The target is a DUF2797 domain-containing protein from Streptomyces.

Target sequence: MRGHPCPVRGVLDSRTTGGLCAECGRLDRMASIAADTLSDDPRVFRVYLAWFGPGLVKVGITAEERGGTRLLEQGAVAYTWLGRGALMAARRTEAVLGAALGLPDRIPYAAKRAARGHLPGPGARRSAVEALYGDAVRVGGWGETLERLPLDVQDRGEVFGLLRLGRLDGVVRALAAGCVVRGTLLAVAGPDLHLRLPEGRHVVLDSRLVAGWELVRAGAGDGPEPAVEPVGAEEQDGLF

Starting minibinder sequence: MKKYPKIIFDMKLVGKSFNLDLGKFIELLHKAYAADDEELKKIVKEMKREYSKVGIDVIPPSEMN

Predicted complex (target, then binder):
């Protein structure tokens, strides 16, 4: 402990840089090792491949008790487990696979949203995940203690209405007091609510924008609708 | 093939509050997809109770025509 008297009354060396005597340093390492071997060691983690659309793939980890919920929160369309084990084995495997397969750390929500309007059929989605699984299992350097899991493609495309979405017309980027959100839910993917507006446009509302607002049912004549940023105009600007 | 409840939004934003979180509503939607018929009835009842007043209408497949 930095700046505290040594609890075992060991001699503090004036050259000690960590503020622990040699005996306190040994006890600290022993406590760390004991914690790693106790029943309260880190939870079991799973390594997964998540597919969001053509060319939109990431590897990740999640606590095993979260299961598929983690992937639903990210808006994954299809996925498979790769392995399970201790946190550090899962982290090593995630890092190795990300590097070896050239997978990004994060996929922008704009890219995910655009892909949802043009998802390929279930056979193509399954084949993409299967191919990625095959590539992943051939990569060396996985965490040594990680238990390998068999290919088991989970496809959520039909569960969330994603197959019927079609082209995204716009994104609600900001909300203001007094505005009214009207529409029919077409699909949900992670925090994204895909809506059919009364005038026919398909827009996405990031449900996190609603956080911190008091909501009531709209009355007749209430408005205005929130500002919608058209898809495509921002992409052209983003080419800079 | 299990049918998804129809959800209709008619929400007005009034002012800042810390009481409502659509994250819970989305969580309930995901649970509804995994639910058998009896559990689905319970989830829909909860959604109607909690969200109707904020302009979210939940219509289970059994009520669609």
């Amino acid at each position: 402990m930095r700046g505290h008297p040594c609890p075992v009354r060991g001699v503090l060396d004036s050259r000690t840089t960590g503020g622990l005597c040699a005996e306190c340093g040994r006890l600290d390492r022993m406590a760390s090792i004991a914690a790693d071997t106790l029943s309260d060691d880190p939870r079991v983690f799973r390594v997964y491949l998540a597919w969001f659309g053509p060319g939109l793939v990431k590897v990740g980890i999640t606590a095993e008790e979260r299961g598929g919920t983690r992937l639903l929160e990210q808006g994954a369309v299809a996925y498979t487990w790769l392995g399970r084990g201790a946190l550090m084995a899962a982290r090593r495997t995630e890092a190795v696979l990300g590097a070896a397969l050239g997978l990004p750390d994060r996929i922008p929500y704009a890219a995910k949203r655009a892909a949802r309007g043009h998802l390929p059929g279930p056979g193509a989605r399954r084949s993409a995940v299967e191919a990625l699984y095959g590539d992943a299992v051939r990569v060396g350097g996985w965490g040594e203690t990680l238990e390998r899991l068999p290919l088991d493609v989970q496809d959520r495309g039909e569960v969330f209405g994603l197959l019927r979405l079609g082209r995204l017309d716009g994104v609600v980027r900001a909300l203001a007091a007094g505005c009214v959100v009207r529409g029919t839910l077409l699909a949900v993917a992670g925090p994204d609510l895909h809506l059919r507006l009364p005038e026919g446009r398909h827009v996405v509302l990031d449900s996190r924008l609603v956080a911190g607002w008091e909501l009531v049912r709209a009355g007749a004549g209430d408005g205005p609708e929130p500002a919608v940023e058209p898809v495509g105009a921002e992409e052209q600007d983003g080419l800079f | 093939m299990k049918k998804y409840p129809k959800i209709i939004f008619d929400m007005k934003l009034v002012g800042k509050s810390f009481n409502l979180d659509l994250g819970k509503f989305i969580e309930l939607l995901h649970k509804a997809y995994a639910a058998d018929d009896e559990e689905l009835k319970k989830i829909v009842k909860e959604m109607k109770r909690e969200y109707s007043k904020v302009g979210i209408d939940v219509i289970p497949p059994s009520e669609m025509n």

Every structure and binding outcome here is a prediction from a computed model, and none has been measured.

## Trial 1: Leu29 to Val

How would you classify binding after changing leucine 29 to valine in the binder's first helix: increased, decreased or unchanged? Increased, in the prediction.

Leu29 only grazes the target's Leu185, whereas Val29 rests against both Leu185 and Val188. The shorter, branched side chain may let the helix settle more snugly on this hydrophobic patch. Elsewhere, the binder's Tyr4 gains contacts with target Glu158, Gly161 and Arg164, while its Phe9 leaves Leu185 and its His30 leaves target Leu72. This variant becomes the template, the best design so far, on which further substitutions are made.

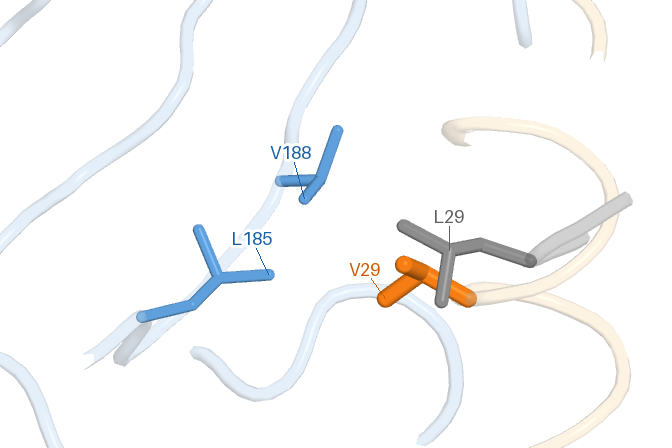
Binder leucine 29 (gray) to valine (orange), with target Leu185 and Val188 (blue). Here and below, any dashes link polar atoms that lie close in one sampled model; a bond that most other predictions lack is treated as absent in the text.

## Trial 2: Val54 to Asn

Consider valine 54 to asparagine, in the binder's second helix. Does it raise, lower or preserve binding? It is predicted to preserve it.

Val54 lies against target Leu215. Asparagine keeps that contact and uses its amide to hydrogen-bond to the Leu215 backbone. However, the binder's His30 and Tyr33 each lose a hydrogen bond, to target Val188 and Arg164 respectively, and its Phe9 slips off target Val181. The gain and losses may cancel, and the template keeps valine.

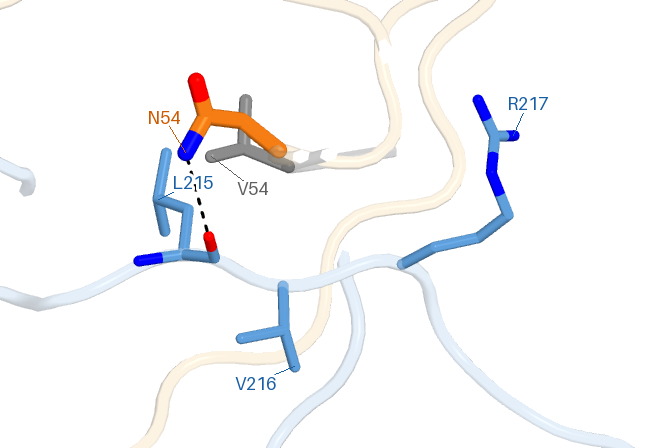
Binder valine 54 to asparagine, with target Leu215, Val216 and Arg217.

## Trial 3: Leu20 to Ile

With leucine 20 changed to isoleucine in a binder loop, is binding tightened or loosened? Seemingly neither, as modelled.

Both isomers put hydrophobic surface against target Leu215, which probably explains the tie. Ile20 also forms a backbone hydrogen bond with target Gly212, but this brings no evident advantage, so Leu20 stays.

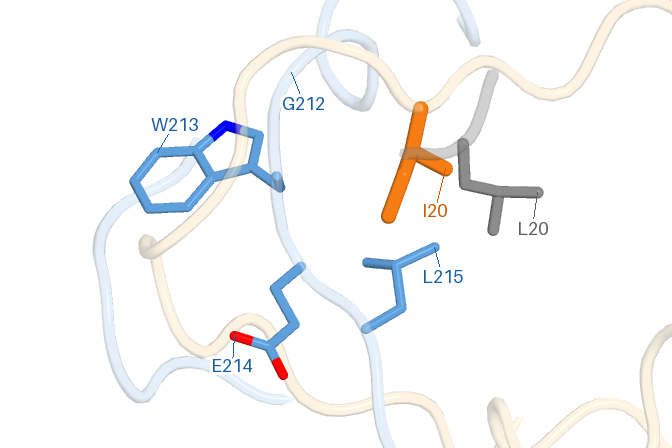
Binder leucine 20 to isoleucine, with the target stretch from Gly212 to Leu215.

## Trial 4: His30 to Phe

Is the variant that changes histidine 30 to phenylalanine worse at binding than the template? Yes, it is predicted to be worse.

From the binder's first helix, His30 touches target Val159, Phe160 and Val188 and hydrogen-bonds to the Val188 backbone. Phenylalanine keeps Phe160 and Val188 and reaches target Leu72, but it loses Val159, and its ring has no nitrogen to make the hydrogen bond. The binder's Tyr4 and Phe25 also lose packing. Since the same bond disappears harmlessly in trial 2, the cost may come from these losses together. Histidine is retained.

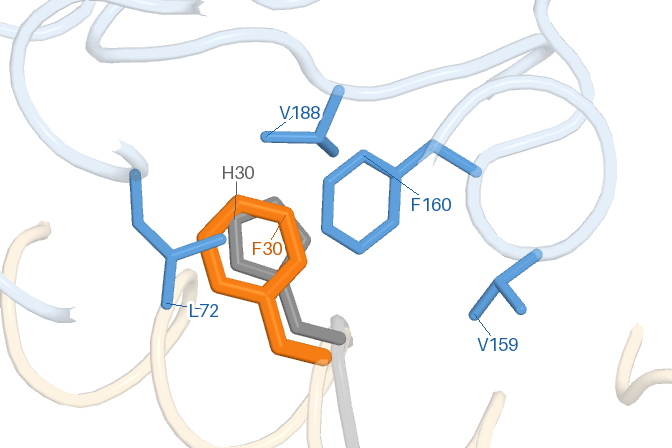
Binder histidine 30 to phenylalanine, with target Leu72, Val159, Phe160 and Val188.

## Trial 5: Ile8 to Leu

Plainly put, does changing isoleucine 8 to leucine help or harm binding? Neither, really, according to the prediction.

Ile8, in the binder's first strand, only brushes target Gly183 and Thr184. Leucine makes fuller contact with Thr184, and the neighbouring binder Phe9 picks up target Arg182. This side chain seems too peripheral for a little extra packing to matter, and the template is unchanged.

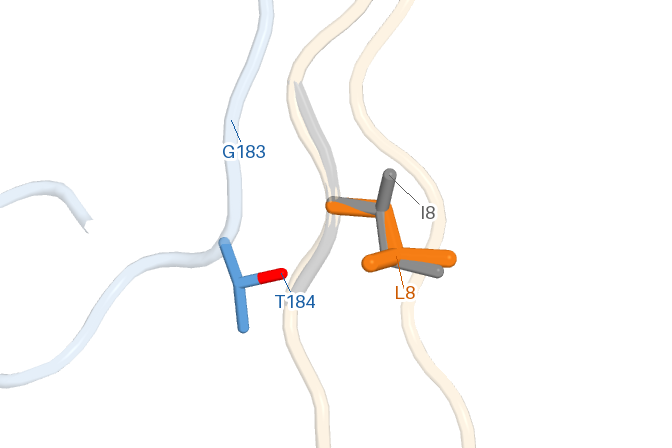
Binder isoleucine 8 to leucine, with target Gly183 and Thr184.

## Trial 6: Leu22 to Val

Is binding increased, decreased or unchanged when we take leucine 22 to valine, in the binder's first helix? Predicted binding is increased.

Leu22 contacts target Ser207 and Val210, while the smaller valine reaches only Ser207, so the local contacts do not explain the gain. Farther away, binder Phe9 returns to target Leu185, and binder Asn19 meets target Glu214 and hydrogen-bonds to the Leu215 backbone, although the binder's Met11, Lys12 and Ile26 give up some packing. Less bulk here may allow the surrounding interface to seat better. Val22 joins Val29 in the template.

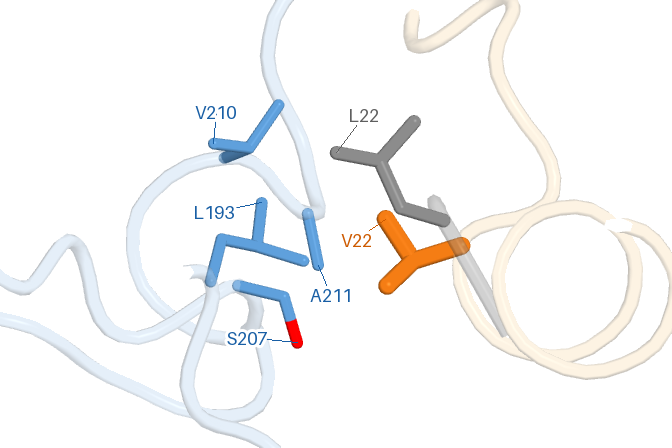
Binder leucine 22 to valine, with target Leu193, Ser207, Val210 and Ala211.

## Trial 7: Gly15 to Met

Take glycine 15 to methionine, at the end of the binder's first strand. Does that raise, lower or preserve binding? It lowers predicted binding sharply.

Gly15 makes a backbone hydrogen bond with target Glu214. Methionine keeps it and adds packing against the same residue. Nearby contacts shift, and binder Asn19 loses its hydrogen bond to target Leu215, but this hardly accounts for so large a drop. Glycine can adopt backbone angles that strain other residues, and the chain may need that freedom as it leaves the strand. The template keeps glycine.

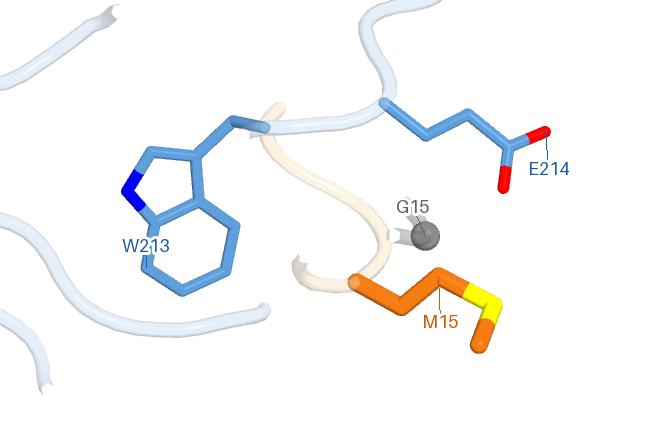
Binder glycine 15 to methionine, with target Trp213 and Glu214.

## Trial 8: Lys12 to Leu

If we change lysine 12 to leucine in the binder's first strand, is binding tightened or loosened? Greatly loosened, by the look of the prediction.

Lys12 lies along target Gly178, Val180 and Ala218, pairs its backbone with Val216 and ends in a salt bridge to Asp222. Leucine offers neither the reach nor the positive charge, which is a plausible reason for the drop. The variant cannot be placed reliably on the target, however, so its contacts are unknown. Lysine stays.

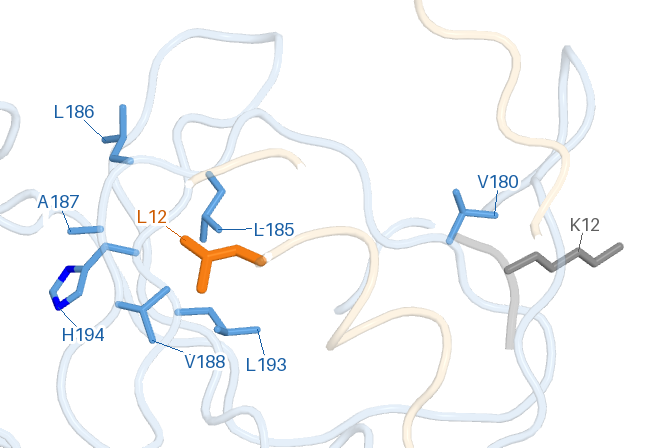
Binder lysine 12 to leucine, with the variant laid onto the template's pose and target residues including Val180, Leu185, Val188 and Leu193 drawn.

## Trial 9: Asp10 to Ile

Does changing aspartate 10 to isoleucine leave the binder worse than the template? No, their predicted binding is comparable.

Asp10, also in the first strand, forms a salt bridge with target Arg182 and a backbone hydrogen bond with Ala218. Isoleucine gives up the salt bridge, keeps the backbone bond and leans on target Arg217. Either the new packing compensates or the charge pair contributes little. The substitution is not carried forward.

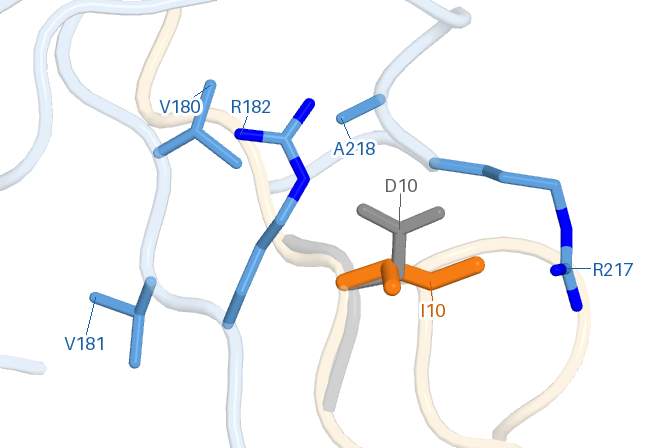
Binder aspartate 10 to isoleucine, with target Arg182, Arg217 and Ala218.

## Trial 10: Val29 to Ile

Would you say that valine 29 to isoleucine helps or harms the binder? Neither, as far as computed binding goes.

Both residues sit against target Leu185 and Val188, though with isoleucine the binder's Phe25 loses touch with Leu185. Valine and isoleucine both branch right next to the backbone, unlike the original leucine, so shape may matter more than size here. Val29 remains in the template.

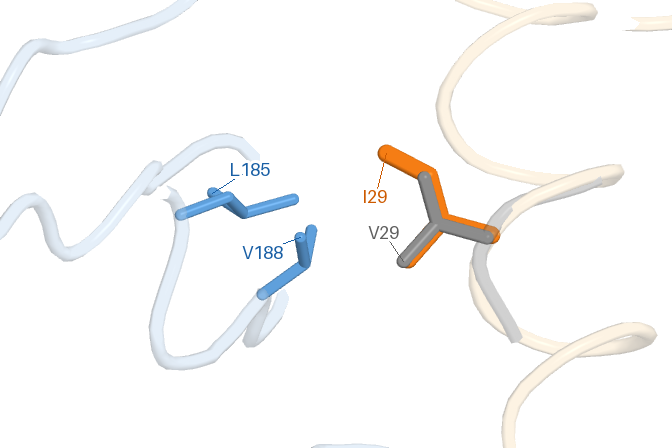
Binder valine 29 to isoleucine, with target Leu185 and Val188.

## Trial 11: Gly15 to Lys

Where does the binder substitution glycine 15 to lysine belong: increased, decreased or unchanged binding? Decreased, the model predicts.

Like methionine, lysine keeps the backbone bond to target Glu214 and adds side-chain contact with it. The binder's Lys16 and Ser17 even gain contacts with target Trp213, so the contacts offer little explanation. That two chemically different side chains both do worse suggests that glycine's flexibility or small size is what matters. Gly15 is kept.

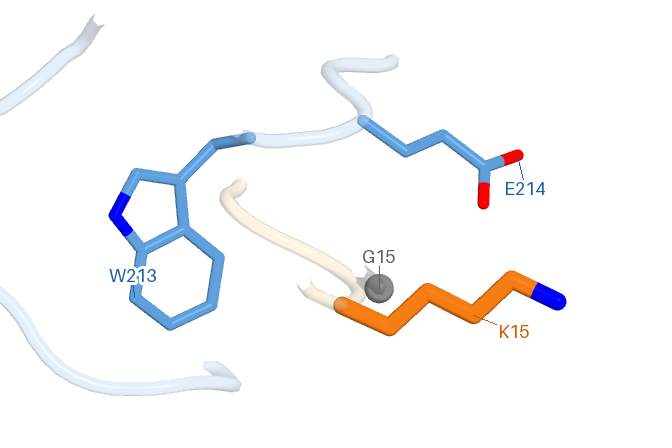
Binder glycine 15 to lysine, with target Trp213 and Glu214.

## Trial 12: Asp10 to Thr

Now consider aspartate 10 to threonine in the binder. Is binding raised, lowered or preserved? It is expected to be preserved.

Threonine holds the backbone bond to target Ala218 and loses the salt bridge to Arg182, without isoleucine's packing on Arg217 to make up for it. This suggests that the salt bridge is dispensable, as charge pairs can be when water competes for them. The template keeps aspartate.

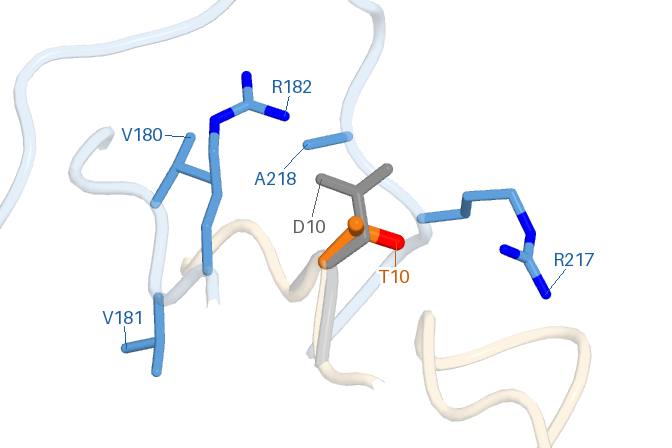
Binder aspartate 10 to threonine, with target Arg182, Arg217 and Ala218.

## Trial 13: Tyr33 to Leu

With tyrosine 33 changed to leucine in the binder's first helix, does binding tighten or loosen? It loosens, judging by the prediction.

Tyr33 spreads over target Val159, Phe160, Gly161 and Leu186, and hydrogen-bonds to Arg164 and the Leu186 backbone. Leucine retains only the Val159 contact, and the binder's Tyr4 and Phe9 lose packing as well. A smaller aliphatic side chain apparently cannot span the space between the target's helix and strand. Tyrosine stays.

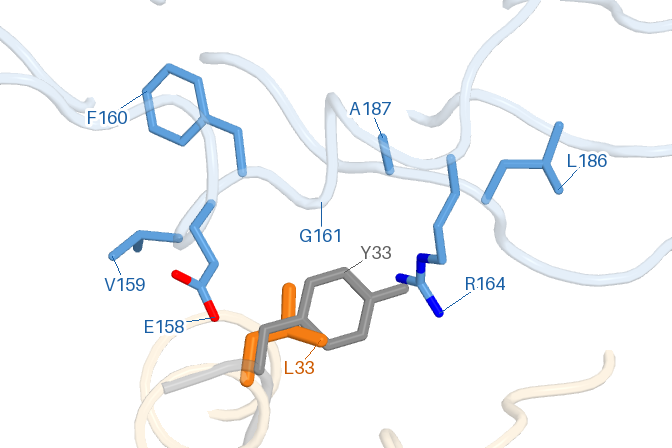
Binder tyrosine 33 to leucine, with target Val159, Phe160, Gly161, Arg164 and Leu186.

## Trial 14: Tyr33 to Trp

Is a binder with tyrosine 33 changed to tryptophan worse than the template? No, the two are predicted to bind comparably.

Tryptophan loses tyrosine's hydrogen bonds but covers a broad target surface: Phe160, Gly161, Arg164 and Leu185 through Val188. Binder Tyr4 meanwhile leaves Gly161 and Arg164, and binder Ile26 regains target Leu193. Set beside the leucine result, this suggests that the site needs a large aromatic ring, and that wider packing can stand in for polar bonds. With no clear gain, Tyr33 is retained.

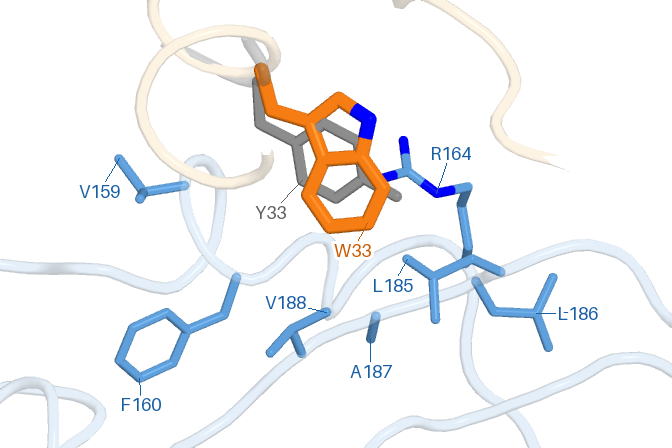
Binder tyrosine 33 to tryptophan, with target Phe160, Arg164 and Leu185 through Val188.

## Trial 15: Asp10 to Tyr

In plain terms, does aspartate 10 to tyrosine help or harm the binder's predicted binding? Neither, really.

Again the salt bridge to target Arg182 goes and the backbone bond to Ala218 survives, with some packing changes at the binder's Phe9, Met11 and Lys12. Acidic, aliphatic, small polar and aromatic residues all fare alike, so position 10 probably contributes mainly through its backbone. The template stands.

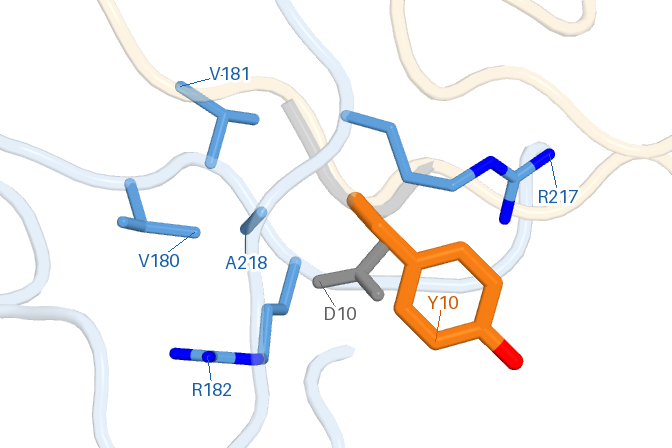
Binder aspartate 10 to tyrosine, with target Arg182, Arg217 and Ala218.

## Trial 16: Lys6 to Asn

Would you class binding as increased, decreased or unchanged after changing lysine 6 to asparagine? Essentially unchanged, in the model.

Lys6, early in the binder's first strand, rests on target Thr184, which the shorter asparagine scarcely reaches. Elsewhere, binder Phe18 gains a contact with target Ala211. As at position 8, packing against Thr184 seems to count for little, and Lys6 stays.

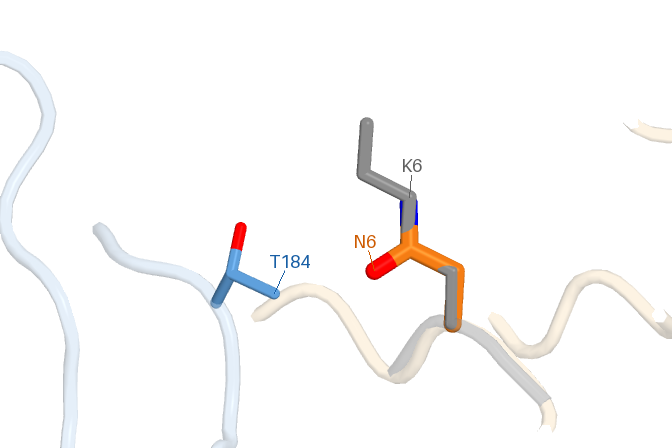
Binder lysine 6 to asparagine, with target Thr184.

## What the target wants from a binder

The best design overall carries leucine 22 to valine and leucine 29 to valine. It is predicted to bind far better than the starting design, and its interface is modelled with confidence.

Final sequence: MKKYPKIIFDMKLVGKSFNLDVGKFIELVHKAYAADDEELKKIVKEMKREYSKVGIDVIPPSEMN

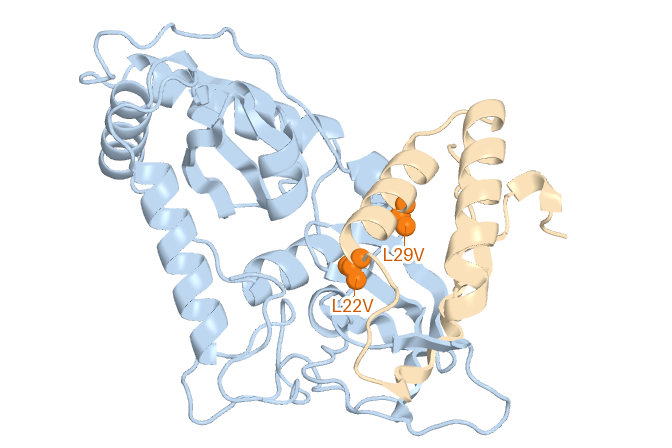
The whole final complex, with the target in pale blue, the binder in pale orange and the binder's Val22 and Val29 side chains as orange spheres.

The predictions favor a binder whose first strand pairs, backbone to backbone, with two target segments, Gly178 to Leu185 and Glu214 to Ala218. Along that strand, the binder's Ile7, Phe9, Met11, Leu13 and Val14 supply hydrophobic packing, although no trial tests them. Position 12 favors lysine, long and positive enough to pair with target Asp222, and position 15 favors glycine.

In the binder's first helix, the predictions favor a compact valine at 22, valine or isoleucine at 29 against target Leu185 and Val188, histidine at 30, and a large aromatic residue at 33. Binder positions 6, 8, 10, 20 and 54 tolerate the substitutions tried, with position 10 accepting very different side chains.

The choices to avoid, on these predictions, are leucine at 12, 22, 29 or 33, phenylalanine at 30 and a long side chain at 15, even where that side chain adds contact with the target.